Student: The target is a DUF4426 domain-containing protein from Gammaproteobacteria, with this sequence: MQKHKFKHTLLSLALLLCSLTALATDKPNQTDFERYTVRHVIFNSTFILPEIARSYGIKRSKYESLINVSVSELGQSGGLAVKLSGTSRNLLQQQKVLEFIEIKEQGTTYYLAPIKISGEEILHLHLSVVPEGEQAPLEVKFSQKVYSD

The starting minibinder is: QSPDYPTKNLGDTLADFDQARKLYRMAIAEGKSKEEIERLKKEFEKKKKRYKKALAELFPIGVDPDQFQQ

Predicted structure:
């Protein structure tokens, strides 16, 4: 009667190994997968070009950060169109759904989402990325300290 | 030129920017001299400019370091 527990245990270990593989890429602004690289950075919204902010309805404020995400094939630069969703969570366990804007310019696709911040915060990000032609999502987890400079 | 260089440069400039911010904020909190605080503020602004330039290299439409360098 223990065979089903053994199968569930092996499946759980496989899921853990996949998570450890993603964490093993130890680059603060990049997560590498077998075929893709997900680049991610959080920066203050005042860094965005004023014309770009206006065109996309982005608020430029020291109290708002932007998460920027781009996805390329492994070992390549640029950005592919993907299905992207995600959440941010602060140390008070307050979770927000990221509202990504797709920007396609000069043959490159990237994504911006606003994150309201107050003072100095540590944010925990969880992104789900599905490149075109793929079925399984790439799961990206990272943390970044952000500041309202 | 390695495709990883722009991302590595972004990470390096971010680390420098965060370190410069830490030193600047600590100097204020510890009541360092006005001259030391001003020096660290200039380093913070210098590192911020380098980080914004690295951002612009990865996201050429979204960030313009020349417009944010004041």
């Amino acid at each position: 009667m223990q065979k089903h527990k053994f199968k569930h245990t092996l499946l759980s270990l496989a899921l853990l190994l996949c998570s450890l593989t993603a964490l093993a890429t130890d680059k603060p602004n990049q997560t590498d997968f077998e075929r893709y690289t997900v680049r991610h950075v959080i920066f203050n919204s005042t860094f965005i070009l004023p014309e770009i902010a206006r065109s996309y309805g982005i608020k430029r404020s020291k109290y708002e950060s932007l998460i920027n995400v781009s996805v390329s094939e492994l070992g390549q630069s640029g950005g592919l169109a993907v299905k992207l969703s995600g959440t941010s969570r602060n140390l008070l366990q307050q979770q927000k759904v990221l509202e990504f804007i797709e920007i396609k310019e000069q043959g490159t696709t990237y994504y911006l989402a606003p994150i309201k911040i107050s003072g100095e915060e540590i944010l925990h990000l969880h992104l789900s990325v599905v490149p075109e032609g793929e079925q399984a999502p790439l799961e990206v987890k990272f943390s970044q300290k952000v500041y309202s400079d | 030129q390695s495709p990883d260089y722009p991302t590595k440069n972004l990470g390096d400039t971010l680390a420098d920017f965060d370190q410069a911010r830490k030193l600047y904020r600590m100097a204020i909190a510890e009541g360092k001299s006005k001259e030391e605080i001003e020096r660290l503020k200039k380093e913070f602004e210098k590192k911020k400019k380098r980080y914004k330039k690295a951002l612009a290299e990865l996201f050429p439409i979204g960030v313009d370091p020349d417009q944010f360098q004041q």

How does it sit?

Tutor: These structures and binding effects are computed, so experiments might show something different. The binder has two helices and a trailing loop. Its first helix makes polar contacts, including salt bridges from Arg21 and Arg25 to an acidic patch on the target. The second helix and loop cover the target's hydrophobic Val41, Phe43 and Phe47.

Student: The first step is D18S. Asp18, in the binder's first helix, grazes target Tyr147. What happens?

Tutor: It gives a predicted loss. Ser18 rests against Tyr147, but binder Arg25 loses its salt bridge to target Glu120. The aspartate's charge may help position the nearby arginines.

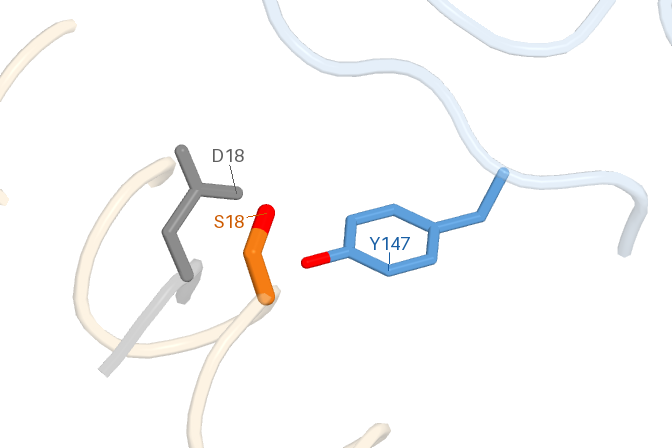
D18S beside target Tyr147, with the old side chain gray, the new one orange and target residues blue. Each close-up shows one of several predicted models, with close polar atoms joined by dashes; only those that persist from model to model count as bonds in the text.

Student: What about Y51H? Tyr51, in the second helix, lies against target Phe47.

Tutor: That is predicted to be neutral. The smaller histidine only brushes Phe47, so this contact seems able to loosen at little cost.

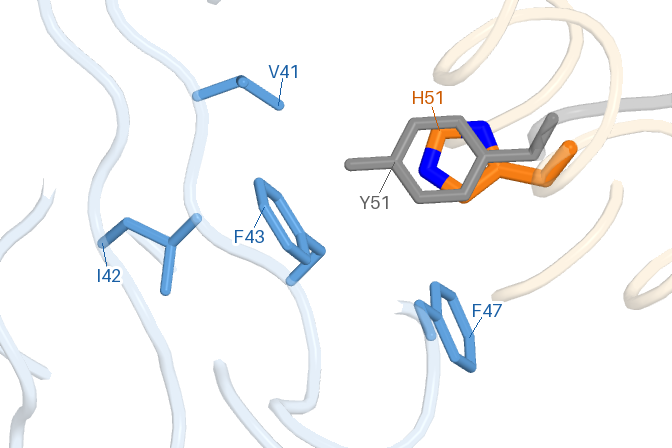
Y51H with target Val41, Ile42, Phe43 and Phe47.

Student: And D18E, again replacing the aspartate near target Tyr147?

Tutor: No real change is predicted. Glu18 reaches Tyr147 and hydrogen-bonds to it, while the pose shifts and binder Leu10 leaves target Val41. Glutamate keeps the charge that serine lacks, which may be why it is tolerated.

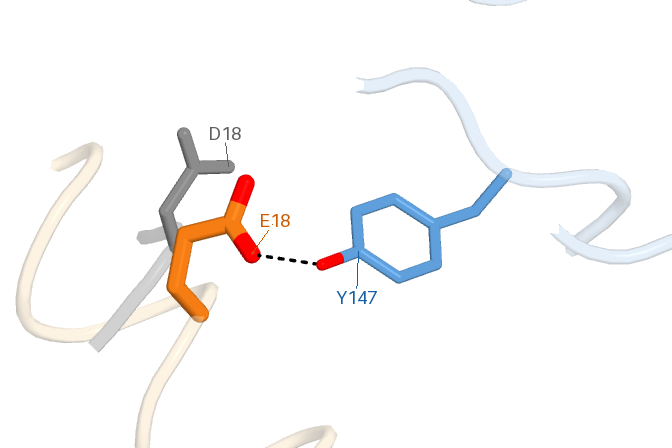
D18E beside target Tyr147.

Student: R25E replaces an arginine that bridges target Glu120 and Asp149 and touches Tyr147.

Tutor: The predicted loss is large, and the binder has no reliable placement. An acid facing two acids probably turns attraction into repulsion.

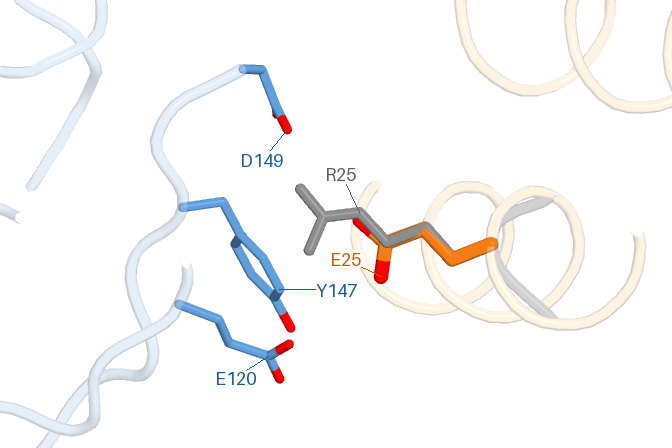
R25E laid onto the earlier pose, with target Glu120, Tyr147 and Asp149.

Student: How does K52F fare? Lys52, in the second helix, leans on target Phe47.

Tutor: It is predicted to be strongly deleterious, leaving the binding geometry uncertain. Lysine's flexible chain can lie along a ring with its charge in water, and a rigid phenylalanine may not fit that space.

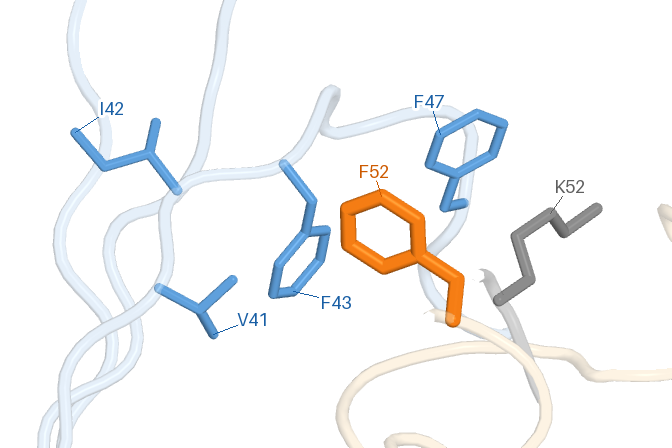
K52F with target Val41, Ile42, Phe43 and Phe47.

Student: K52H+F59P changes that lysine on target Phe47, plus the binder's loop residue Phe59, which contacts target Val41 and Asn68.

Tutor: A large predicted loss follows, with no dependable pose. Histidine puts another ring at position 52, while proline removes a broad hydrophobic surface and constrains the loop. Either could be responsible.

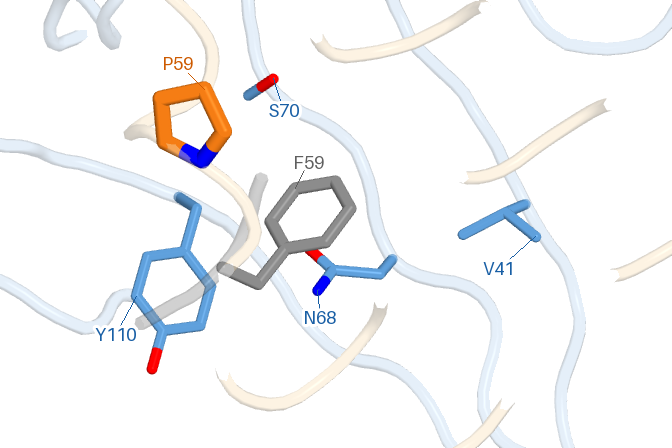
F59P laid onto the earlier pose, with target Val41, Asn68, Ser70 and Tyr110.

Student: Next is V63I. Val63, in the binder's loop, sits against target Phe43 and Phe47.

Tutor: This is a predicted gain, and the variant becomes the incumbent. Ile63 touches the same rings, and its extra carbon may fill the space a little better. Elsewhere, binder Arg21 settles against target Asp149, and binder Leu55 leaves target Val41.

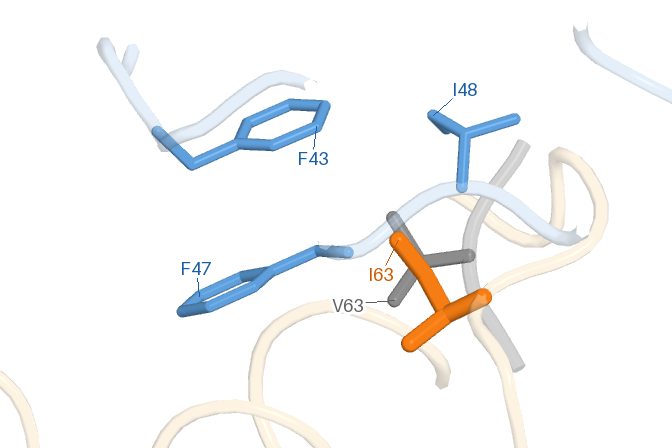
V63I with target Phe43, Phe47 and Ile48.

Student: What of L55R? In the incumbent, Leu55 of the second helix contacts target Phe43.

Tutor: It is predicted to be highly deleterious, and no convincing complex emerges. Burying a charge against this hydrophobic patch is probably costly.

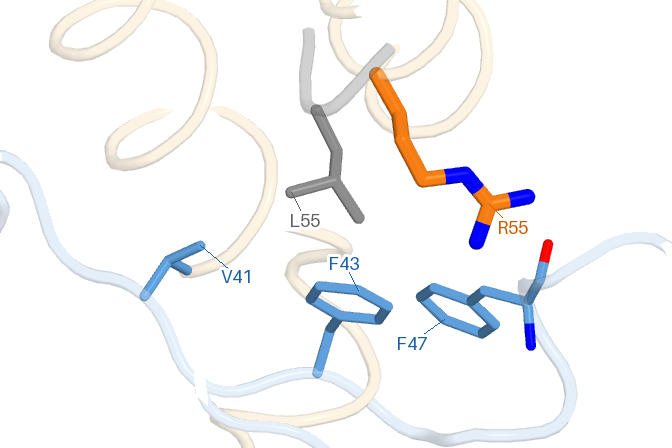
L55R laid onto the earlier pose, with target Val41, Phe43 and Phe47.

Student: T7I+F17M alters the first helix. Thr7 touches target Asn29 and hydrogen-bonds to Gln30 and Arg39, while Phe17 skims target Phe47 and Asp149.

Tutor: Together they bring a large predicted loss. Ile7 lies against target Lys27 and Asn29 but has no hydroxyl for hydrogen bonding, and Met17 finds no stable partner. Binder Ile63 also loses target Phe43. The missing hydrogen bonds are a plausible cause, though neither replacement is isolated.

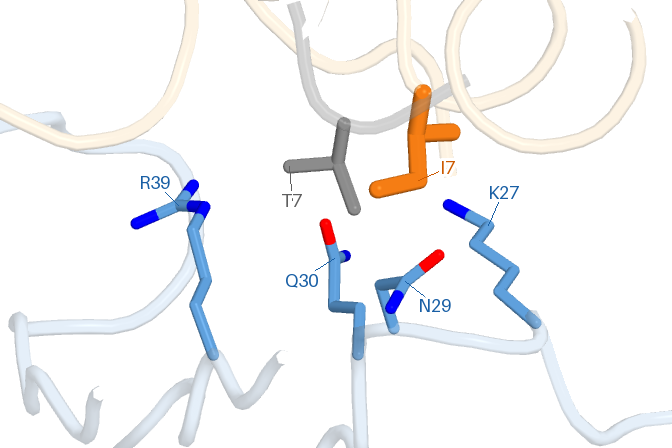
T7I with target Lys27, Asn29, Gln30 and Arg39.

Student: And S2N? Ser2, at the binder's amino end, has no lasting target contact.

Tutor: The prediction is neutral. Asn2 also stays clear, as seems reasonable for a polar exchange outside the interface.

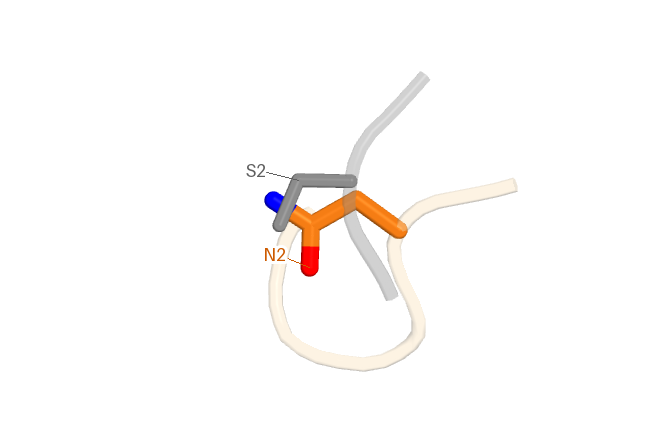
S2N, with no target residue close enough to draw.

Student: In D4P+L14F, both from the first helix, Asp4 lightly touches target Lys27 and Gln30, and Leu14 target Asn29 and Gln144.

Tutor: The pair is predicted to be strongly deleterious. Pro4 makes no stable contact, and Phe14 just reaches target Lys145. Binder Lys22 approaches that same positive residue, and binder Arg25 loses target Glu120. Either the proline or the bulkier ring could be disturbing how the helix sits.

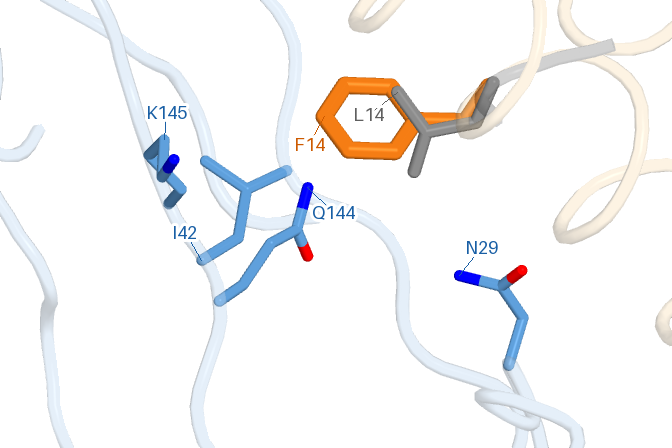
L14F with target Asn29, Ile42, Gln144 and Lys145.

Student: R25P returns to the arginine bridging target Glu120 and Asp149.

Tutor: There is a predicted loss. Pro25 holds neither acid and may distort the helix. It brings no repelling charge, which could explain a milder outcome than with glutamate.

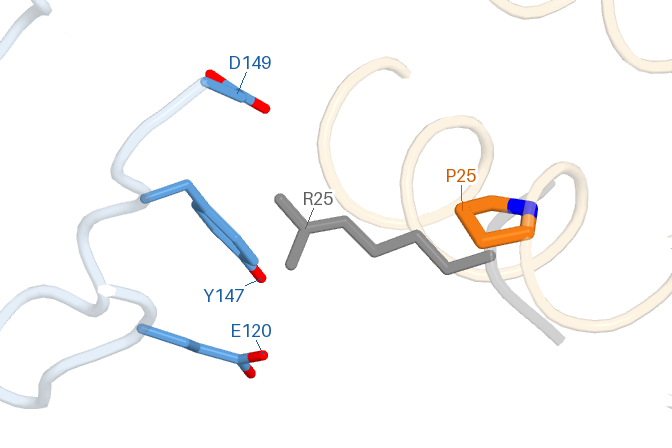
R25P with target Glu120, Tyr147 and Asp149.

Student: What about Y5E+P65V? Tyr5, in the first helix, has no persistent target contact, and Pro65, in the loop, brushes target Leu49.

Tutor: The combination is predicted to be beneficial, so both join the incumbent. Neither new residue engages the target, although binder Pro3 gains target Ser77 and binder Ile61 gains target Phe43. The effect may be indirect and cannot be assigned to either replacement.

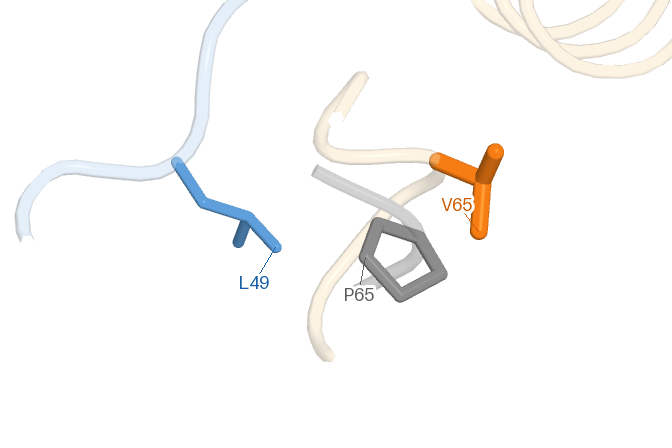
P65V beside target Leu49.

Student: F17D+Y51F changes two binder rings that both now rest on target Phe47.

Tutor: The predicted effect is neutral, so the incumbent stays. Asp17 disengages, while Phe51 spreads across target Val41, Phe43 and Phe47, and binder Lys48 forms a salt bridge with target Asp149. Gains and losses may cancel.

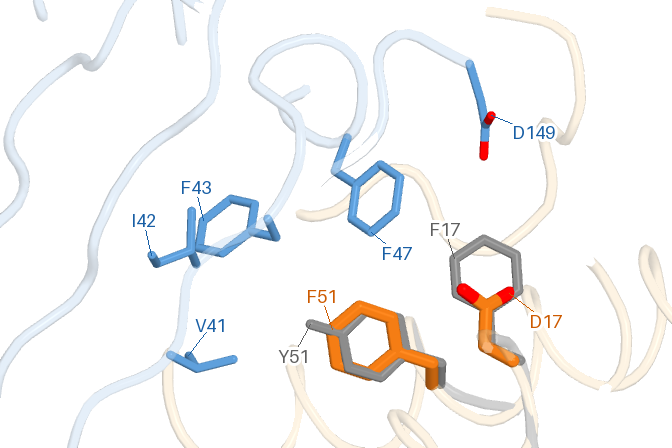
Y51F+F17D with target Val41, Ile42, Phe43, Phe47 and Asp149.

Student: And P6K? Pro6, in the first helix, has no consistent contact with the target.

Tutor: It yields a predicted gain and is carried forward. Lys6 makes no stable contact either, so the interface doesn't explain this. Lysine may simply suit the helix better than proline.

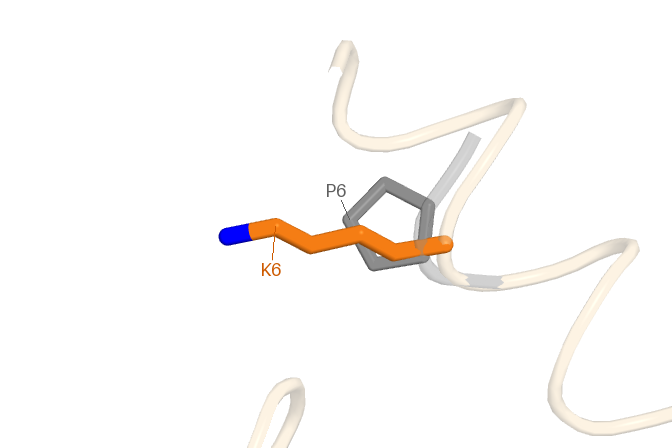
P6K, with no target residue near enough to draw.

Student: P60Y+I63Y acts on the binder's loop, where Pro60 meets target Tyr110 and Ile63 meets target Phe43 and Phe47.

Tutor: The result is a large predicted loss. Neither tyrosine keeps a target contact, the pose shifts, and binder Asp4 loses its hydrogen bond to target Gln30. One or both rings may be too bulky for the loop's close fit.

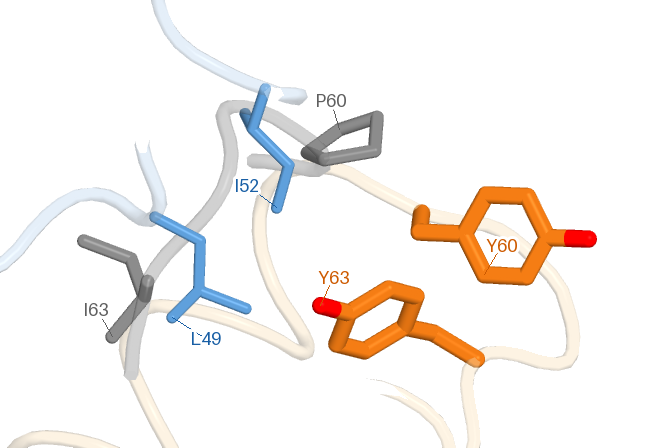
I63Y+P60Y with target Leu49 and Ile52, the old binder laid onto the new pose.

Student: What does I63V do, shortening the isoleucine that lies on target Phe43 and Phe47?

Tutor: It is predicted to be neutral, and Ile63 stays. Val63 only grazes target Phe47 and Ile48. Isoleucine's earlier advantage therefore seems to depend on the surrounding sequence, or to be modest.

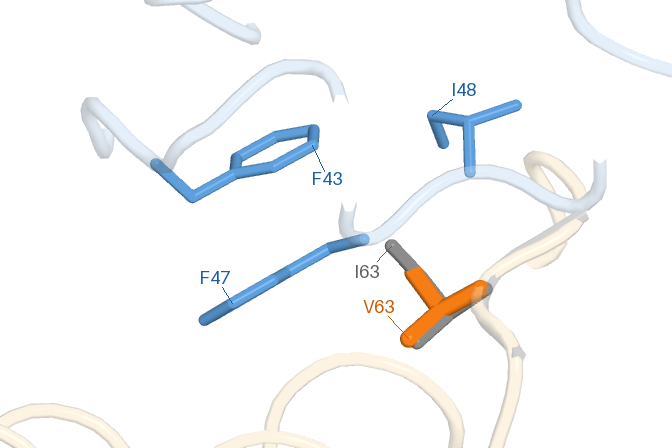
I63V with target Phe43, Phe47 and Ile48.

Student: Which design is best overall?

Tutor: The one carrying Y5E+P6K+V63I+P65V, a large predicted gain over the start, with a confidently modelled interface: QSPDEKTKNLGDTLADFDQARKLYRMAIAEGKSKEEIERLKKEFEKKKKRYKKALAELFPIGIDVDQFQQ

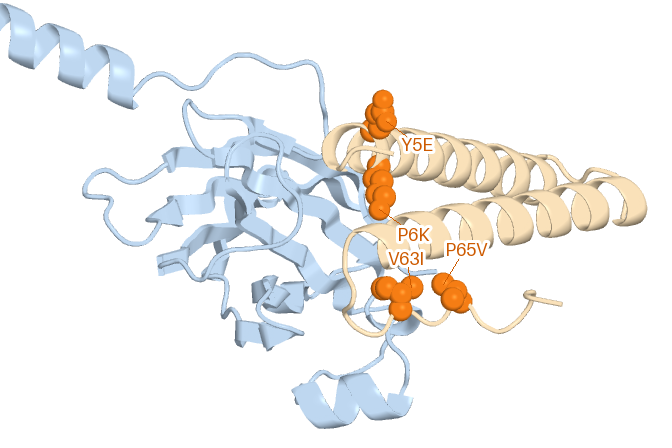
The final complex, with the target pale blue, the binder pale orange and side chains that differ from the start as orange spheres.

Student: So what does this target want from a binder?

Tutor: The predictions favor hydrophobic cover for target Val41, Phe43, Phe47 and Tyr110, supplied by binder Leu55, Phe59, Pro60, Ile61 and a branched aliphatic residue at 63. Binder Lys52 suits the edge of Phe47, while position 51 accepts other rings. Binder Gly62 and Asp64 add backbone hydrogen bonds to target Leu49 and Phe47.

They also favor positive charge facing target Glu120 and Asp149, from binder Arg25 and Arg21, with an acid at binder position 18. Binder Asp4 and Thr7 provide polar partners for target Gln30 and Arg39, though their importance is inferred only from paired replacements. Away from the interface, lysine is preferred to proline at binder position 6.

In the binder, they argue against an acid or proline at 25, arginine at 55, phenylalanine at 52, and tyrosines together at 60 and 63.